Edits to a helical minibinder against the UPF0102 protein ED352_12635

The target is the UPF0102 protein ED352_12635 from Bacteroidales: MAKHNELGQWGEQIAADLLVTKGYAIVERNWRVGNMELDIVAMKGSRIVFVEVKTRSSDFVDPADAVDRRRMMRMVRAAHSYVRSREIPHEVQFDVIIIVGNPESGATPRVEHIADAFLPPLRTVR

The starting design is a 75-residue minibinder: SEREELEELKEELFAELAKLGKILSRAKGADELRKIFFEFYSIVNKEESLSKLEEFAKSKKFKEFVSAVKELGKQ

This is the structural model for those sequences.
């Protein structure tokens, strides 16, 4: 509901601020086309970086909210559509930022930034 | 030294681009300007010649881009 949207917006702003301190140049936020969504699109060095932001009010992780392969594939598909539509020549990177905290508490939230968090699942070679 | 001057100019240009990116990140219908942003970001990132980077920074193309993004930000 509205409180849940406020938590997500709060977390995204914290993520955006963190990325700026790490030298990312944010260019787009909350991109939506049809059923495709991207939270943050940024540049870092020679790469275009797509950042997924996960915000929680506590350390509890509902098993149903665990990232699964289907959710990752949707993000990868959205990123590829973004890149093609803008003819972007940069290598692609995927980051995840996890924020645990409560905007009402005044306490510093816990933030984990996982840079380069996924390999492309269809062409991954190890 | 010339290398230090190159690095300082790159830092200035990346800071300017970051400010423009912030404007673009809030804008709707700015896809063409975002495309130019990605192109110019790549130019600044890859350039190794101080004189060429100075030429880019003073170019009409770059100045027009900066002006267009700032005008967008007034909306």
């Amino acid at each position: 509901m509205a409180k849940h949207n406020e938590l997500g917006q709060w977390g995204e702003q914290i993520a955006a601020d963190l990325l700026v301190t790490k030298g990312y140049a944010i260019v787009e936020r909350n991109w939506r086309v049809g059923n495709m969504e991207l939270d943050i699109v940024a540049m870092k060095g020679s790469r275009i970086v797509f950042v997924e932001v996960k915000t929680r009010s506590s350390d509890f992780v509902d098993p149903a909210d665990a990232v699964d392969r289907r959710r990752m594939m949707r993000m990868v598909r959205a990123a590829h559509s973004y890149v093609r539509s803008r003819e972007i020549p940069h290598e692609v990177q995927f980051d995840v930022i996890i924020i645990v905290g409560n905007p009402e508490s005044g306490a510093t939230p816990r933030v984990e930034h996982i840079a380069d968090a996924f390999l492309p699942p269809l062409r991954t070679v190890r | 030294s010339e290398r230090e001057e190159l690095e300082e100019l790159k830092e200035e240009l990346f800071a300017e681009l970051a400010k423009l990116g912030k404007i673009l990140s809030r804008a709707k219908g700015a896809d063409e300007l975002r495309k130019i942003f990605f192109e110019f970001y790549s130019i600044v990132n890859k350039e190794e010649s101080l004189s060429k980077l100075e030429e880019f920074a003073k170019s009409k193309k770059f100045k027009e881009f900066v002006s267009a993004v700032k005008e967008l930000g007034k909306q």

The site centres on the target's β-strands, where nonpolar Ala25, Ile26, Val27 and Met43 lie beside charged Glu28 and Arg29. It is bordered by a helix carrying Asp17 and Val20 and a loop carrying Gly45 and Ser46. The binder meets this surface with its first two helices. All structures and binding effects described here are predicted by computation, and none is measured in a laboratory.

The first candidate, Phe38→Ser/Tyr41→Leu, replaces two aromatic residues on the binder's second helix. Phe38 rests against target Val27, Met43, Ile48, Tyr82 and Ile88, with a backbone hydrogen bond to His90. Tyr41 touches target Met43 and hydrogen-bonds to the backbone of Gly45. Predicted binding is far weaker than for the starting design, and no reliable bound arrangement emerges. Lost aromatic packing is a likely cause, though the two edits cannot be judged separately.

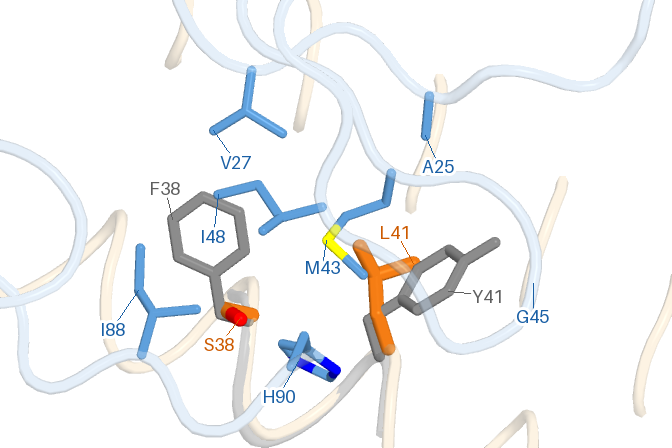
Phe38→Ser/Tyr41→Leu is overlaid on the earlier pose, with old side chains gray, new ones orange and target residues, including Val27, Met43 and Gly45, blue. These views use one predicted model apiece and draw its polar contacts as dashes; some don't hold up in repeat predictions, and the text doesn't count them.

Arg34→Tyr changes a second-helix residue that lies against target Val27 and Glu28, hydrogen-bonding to the backbone of the former and forming a salt bridge with the latter. The candidate scores below the starting design, and its placement is uncertain. A neutral ring cannot supply arginine's charge pairing, which may explain the loss.

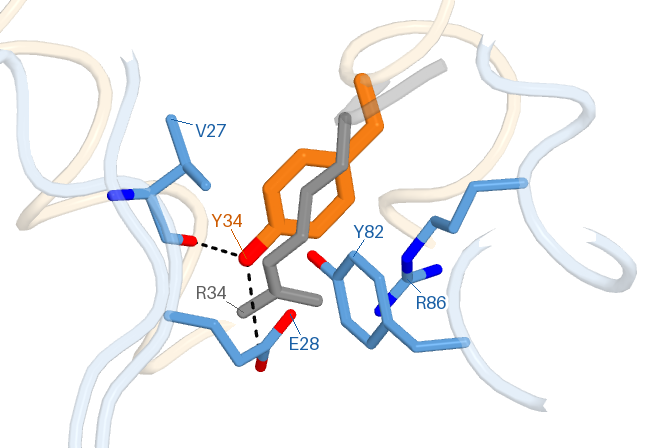
Arg34→Tyr is shown with target Val27, Glu28, Tyr82 and Arg86.

Arg34→Tyr/Phe38→Gln repeats that edit and also puts a polar amide where the binder's ring covers target Val27 and Met43. The result is a predicted loss against the starting design, again without a dependable pose. Because Arg34→Tyr is unfavorable alone, the effect of the glutamine remains unclear.

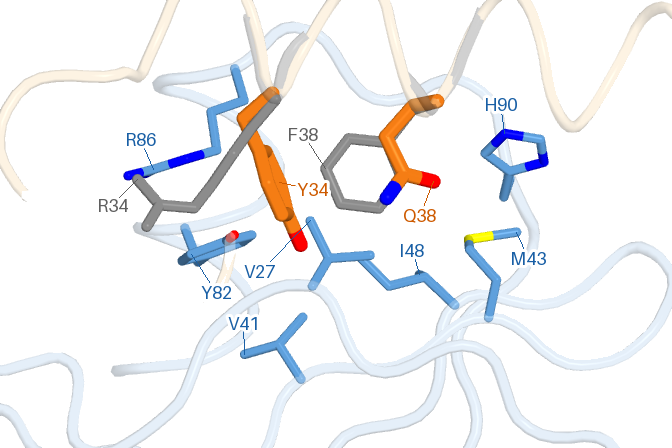
Arg34→Tyr/Phe38→Gln is overlaid on the earlier pose, near target Val27, Met43, Tyr82 and Arg86.

Arg26→Glu reverses a charge on the binder's first helix, at a position with no persistent target contact. Predicted affinity is higher, and this becomes the best design so far. Glu26 makes no lasting contact either, although binder Ala18 now touches target Ala25. A more favorable charge near target Arg29 is one possibility, but these contacts do not establish the cause.

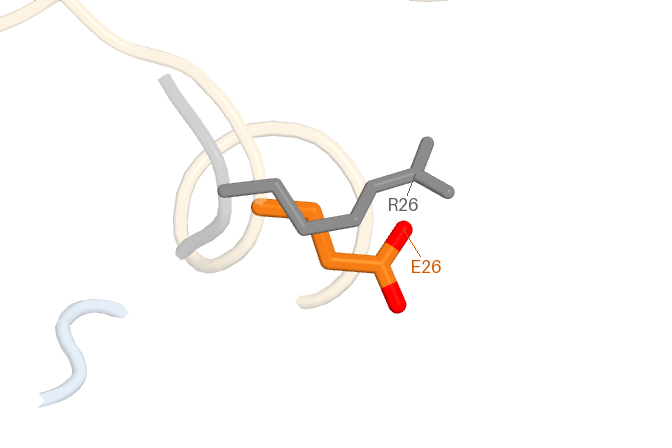
Arg26→Glu is shown, with no target residue near enough to draw.

With Glu26 carried forward, Phe37→Glu replaces a second-helix ring that leans on target Val27. This candidate scores far below the best design so far and cannot be placed with confidence. Pressing a carboxylate against a nonpolar patch probably strips it of water without offering a compensating partner.

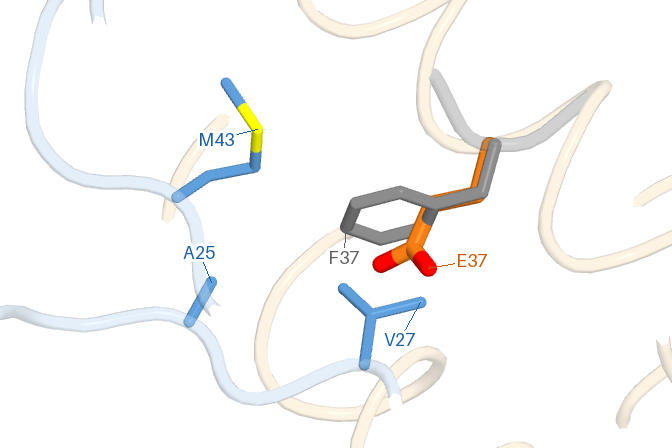
Phe37→Glu is overlaid on the earlier pose beside target Ala25, Val27 and Met43.

Ala15→Lys adds a long, positive side chain at a first-helix position that has no regular contact with the target. Predicted binding is essentially unchanged, and the edit is not kept. The lysine also finds no partner, so it presumably remains in solvent.

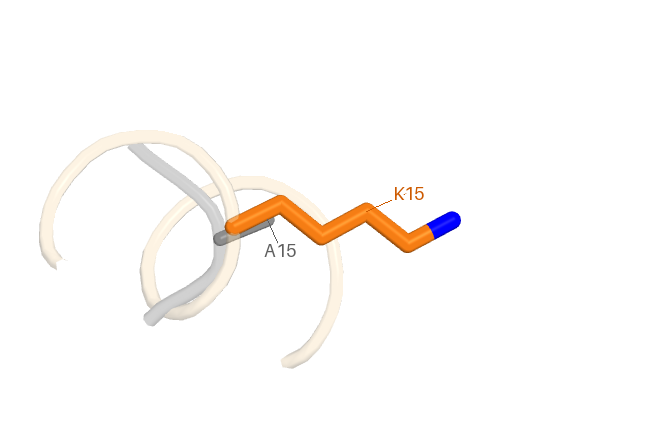
Ala15→Lys is shown, with no target residue within drawing range.

Phe37→Asp puts a short acidic side chain in place of the binder ring beside target Val27. It is predicted to diminish binding sharply, leaving no well-defined complex. Both acids fare poorly despite their different lengths, which suggests that the position needs nonpolar bulk.

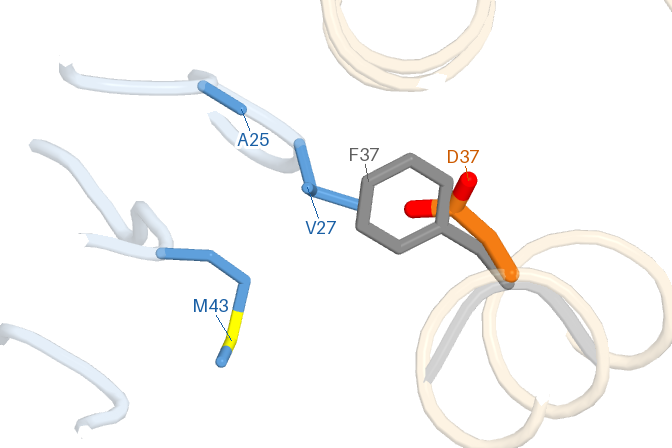
Phe37→Asp is superimposed on the earlier pose with target Ala25, Val27 and Met43.

Arg34→Lys/Tyr41→Val alters both the binder's salt bridge partner for target Glu28 and the ring that reaches target Met43 and Gly45. The predicted loss is large, and the binding geometry is unresolved. Lysine retains the charge but has less hydrogen-bonding capacity, while valine lacks tyrosine's reach and hydroxyl. Either edit could contribute.

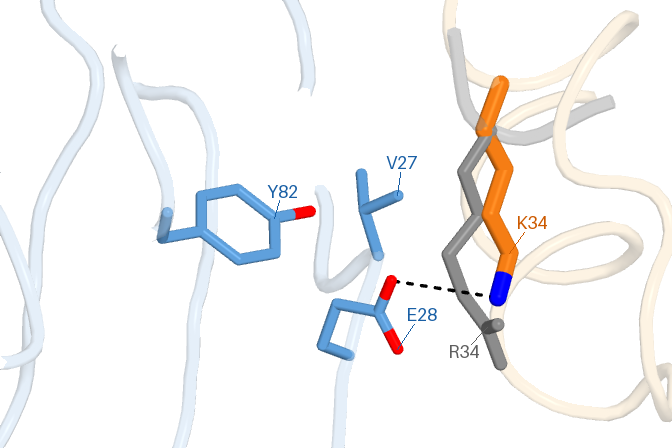
Arg34→Lys is shown with target Val27, Glu28 and Tyr82.

Ser25→Glu changes a first-helix residue that lies along target Ile26 through Arg29 and shares a backbone hydrogen bond with Val27. Predicted affinity is lower. Glu25 still touches target Ile26 and Arg29, and forms a salt bridge and a backbone hydrogen bond with the latter. Binder Asp31 and Lys35 also gain packing against target Arg86 and Glu87, respectively. However, binder Ala18 leaves target Ala25, and binder Lys22 and Tyr41 lose their hydrogen bonds to target Ile26 and Gly45. The new charge pair apparently does not repay the disruption elsewhere.

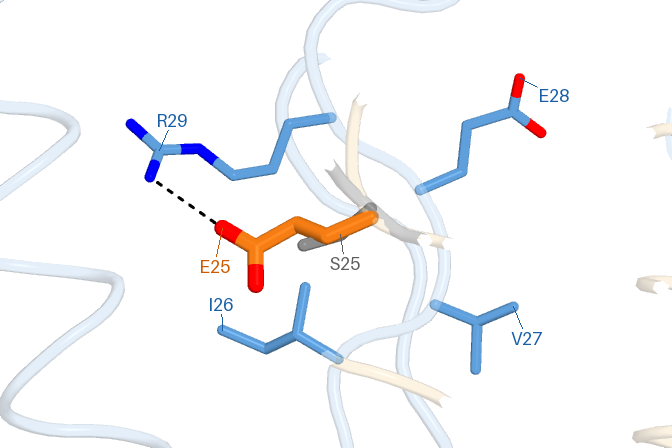
Ser25→Glu is shown against target Ile26, Val27, Glu28 and Arg29.

Phe38→Pro replaces the binder ring nestled among target Val27, Met43 and their nonpolar neighbors. Predicted binding is much weaker, with no trustworthy pose. Proline removes the aromatic surface and also lacks the backbone NH that a helix uses for hydrogen bonding, so both packing and helix shape may suffer.

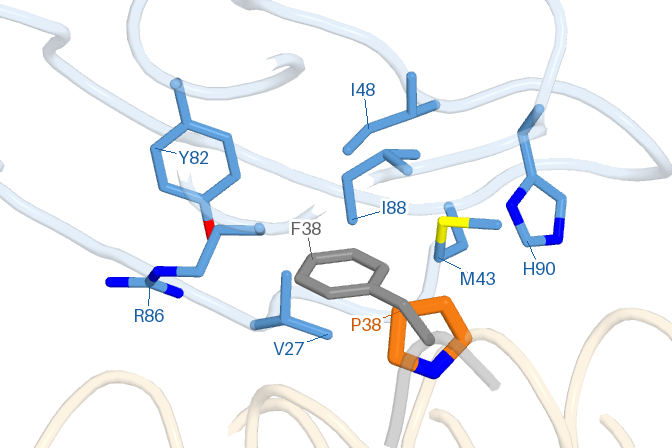
Phe38→Pro is shown among target residues including Val27, Met43, Ile48, Tyr82 and Ile88.

In Lys35→Glu/Tyr41→His, the old lysine touches target Arg86, and the old tyrosine spans target Met43 and Gly45. The pair scores below the best design so far, and its position on the target is unsettled. Histidine may be too short to reproduce the tyrosine's hydrogen bond, but the charge reversal could also be responsible.

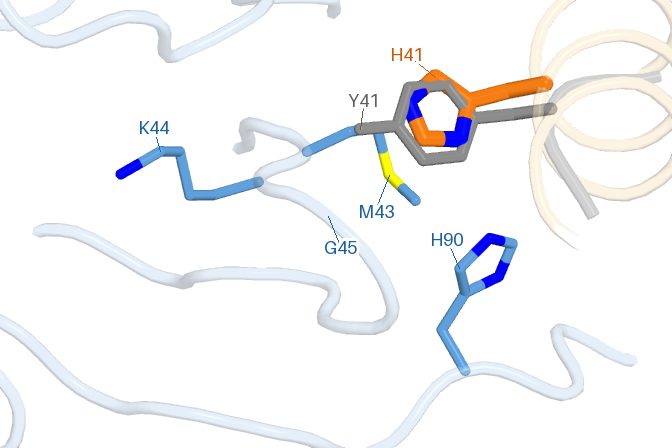
Tyr41→His is shown with target Met43, Lys44, Gly45 and His90.

Gly21→Ser/Ser25→Val edits neighboring turns of the first helix. Gly21 only grazes target Ile26 and Val27, while Ser25 follows the target strand from Ile26 to Arg29. Together the edits give a predicted gain, and both are kept alongside Glu26. The binder shifts, with Ser21 touching target Ala25 and Ile26 and hydrogen-bonding to the Ile26 backbone. Val25 rests on target Ile26, Glu28 and Arg29, without the former backbone bond to Val27.

Nearby, binder Ala18 moves from target Ala25 to Val20 and Gly23, and binder Lys22 trades its backbone bond with target Ile26 for a salt bridge with Asp17. Binder Asp31 also no longer sits close to the like-charged target Glu28. A closer fit along the strand and reduced repulsion may both help, but neither edit can be credited alone.

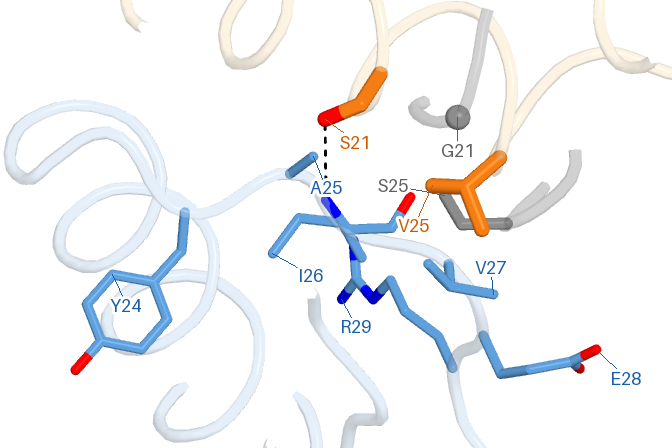
Gly21→Ser/Ser25→Val is shown along target Tyr24 through Arg29.

Leu20→His alters a first-helix residue with no sustained target contact. Predicted affinity is far lower than for the best design so far. His20 likewise stays off the target, while binder Asn45 exchanges its hydrogen bond to target Ser46 for simple packing. That small change hardly explains the result, and the leucine may instead support the binder's own fold.

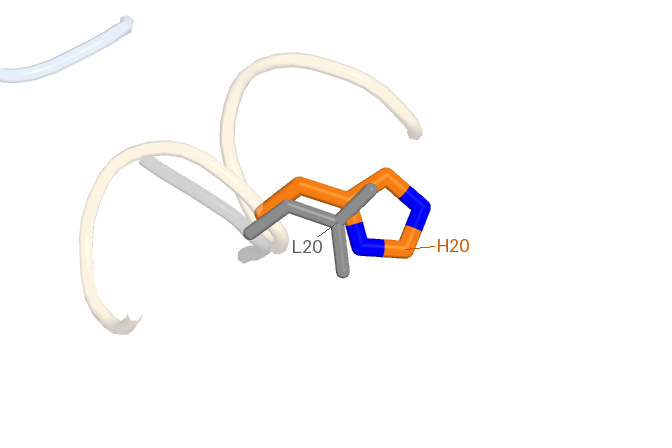
Leu20→His is shown, with no target residue close enough to include.

Tyr41→Phe removes only the hydroxyl from a binder residue that now touches target Ala25 and Met43 and hydrogen-bonds to the Gly45 backbone. A large predicted loss follows, and no convincing pose is found. Since the ring remains, the hydroxyl's hydrogen bond is probably an important anchor, consistent with the losses in the paired edits that put leucine, valine or histidine here.

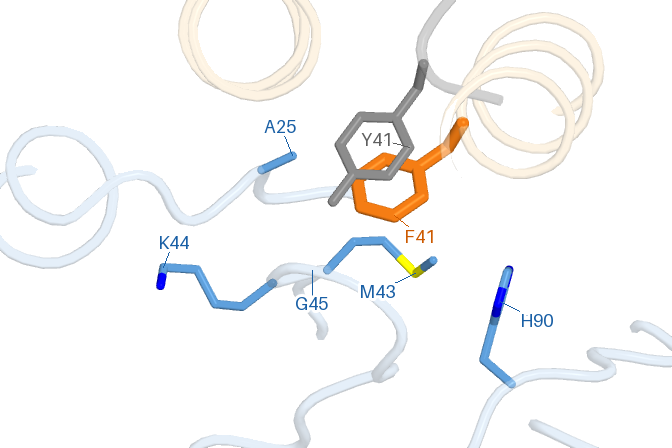
Tyr41→Phe is shown with target Ala25, Met43, Lys44, Gly45 and His90.

Phe38→Arg/Asn45→His changes two second-helix residues. Phe38 now covers target Val27 and Met43, while binder Asn45 touches target Gly45 and hydrogen-bonds to Ser46. The candidate scores far below the best design so far. Arg38 holds no stable contact, and His45 stays against target Gly45 but loses the bond to Ser46. A charge poorly suited to the nonpolar patch is a plausible cause, although the histidine's share is unknown.

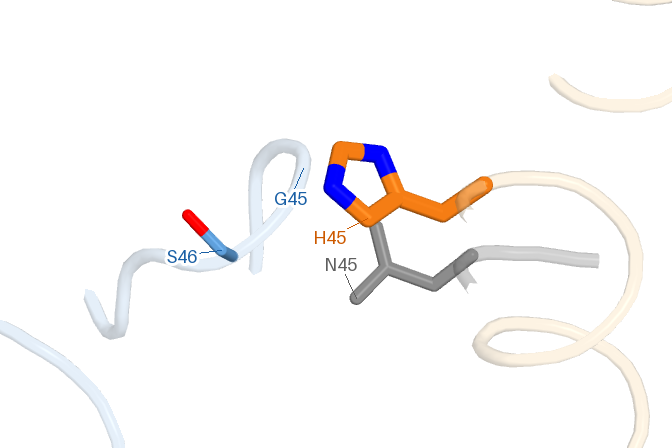
Asn45→His is shown beside target Gly45 and Ser46.

Asn45→Leu swaps the binder amide that contacts target Gly45 and Ser46 for a nonpolar side chain of similar size. It is predicted to boost binding greatly and is carried forward. Leu45 packs against both loop residues without the hydrogen bond, while binder Tyr41 loses its contact with target Ala25. Leucine is easier to remove from water and favors a helix more than asparagine does, which may outweigh the lost bond.

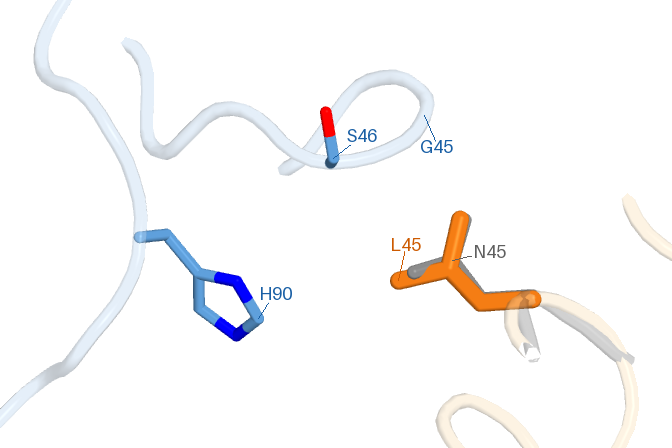
Asn45→Leu is shown with target Gly45, Ser46 and His90.

Lys19→Glu reverses the charge of a first-helix residue that just brushes target Val20. Predicted binding is far weaker, and the edit is dropped. Glu19 has no consistent partner, and the binder moves, pulling its Ala18 away from target Val20 and Gly23 and undoing the packing of its Ser21 on target Ile26. Binder Asp31 gains a salt bridge with target Arg86 but again approaches target Glu28. Repulsion between Glu19 and target Asp17 might drive the shift, though no direct contact shows this.

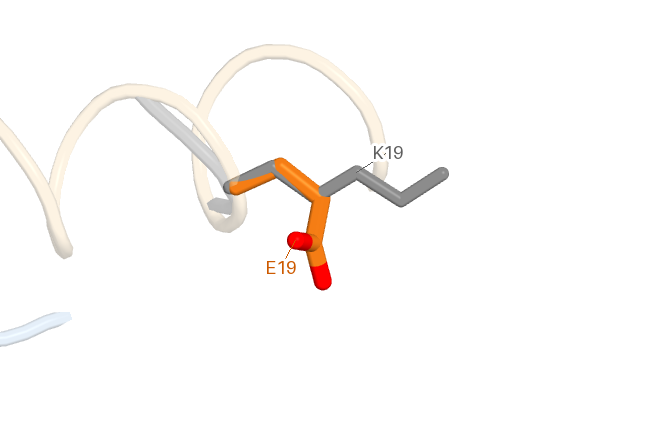
Lys19→Glu is shown with the old binder overlaid on the new pose and no target residue near enough to draw.

The best design overall carries Gly21→Ser/Ser25→Val/Arg26→Glu/Asn45→Leu: SEREELEELKEELFAELAKLSKILVEAKGADELRKIFFEFYSIVLKEESLSKLEEFAKSKKFKEFVSAVKELGKQ

Its predicted binding is far stronger than that of the starting design, and its interface is modelled with confidence. In this complex, binder Glu26 forms a salt bridge with target Arg29, a contact not seen when the edit first appears, and binder Phe37 rests on target Ala25.

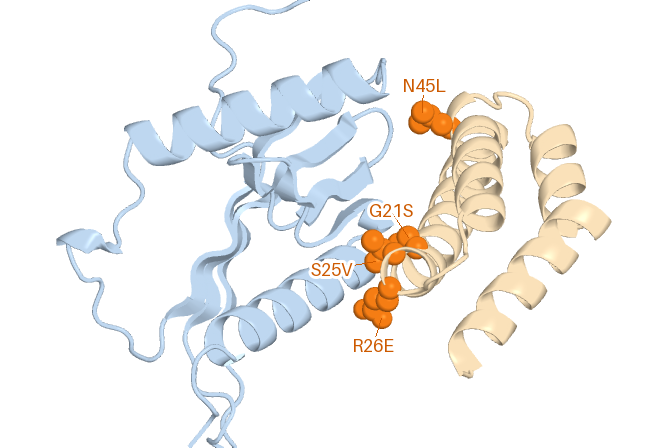
The final complex is shown with the target pale blue, the binder pale orange and the side chains that differ from the start as orange spheres.

The predictions favor a binder whose second helix covers the target's nonpolar strand surface with aromatic residues: Phe37 against target Ala25, Phe38 against Val27 and Met43, and Tyr41 against Met43, with its hydroxyl reaching the Gly45 backbone. Leucine is preferred to asparagine at binder position 45, beside the target loop. On the first helix, they favor a small hydrogen-bonding Ser21 together with a nonpolar Val25 along target Ile26. Binder Ala18 fits against target Val20 and Gly23, while binder Lys22 and Glu26 complement the charges of target Asp17 and Arg29, although positions 18 and 22 are untested.

The predictions disfavor acids at binder positions 19, 25 and 37, proline at 38 and removal of the Tyr41 hydroxyl. Polar or charged residues at 38 also appear unfavorable, but only paired edits test them. Binder Leu20 and Arg34 are best retained on this evidence, even though neither is among the final interface contacts. A new salt bridge or hydrogen bond appears worthwhile only when the surrounding fit is maintained or improved.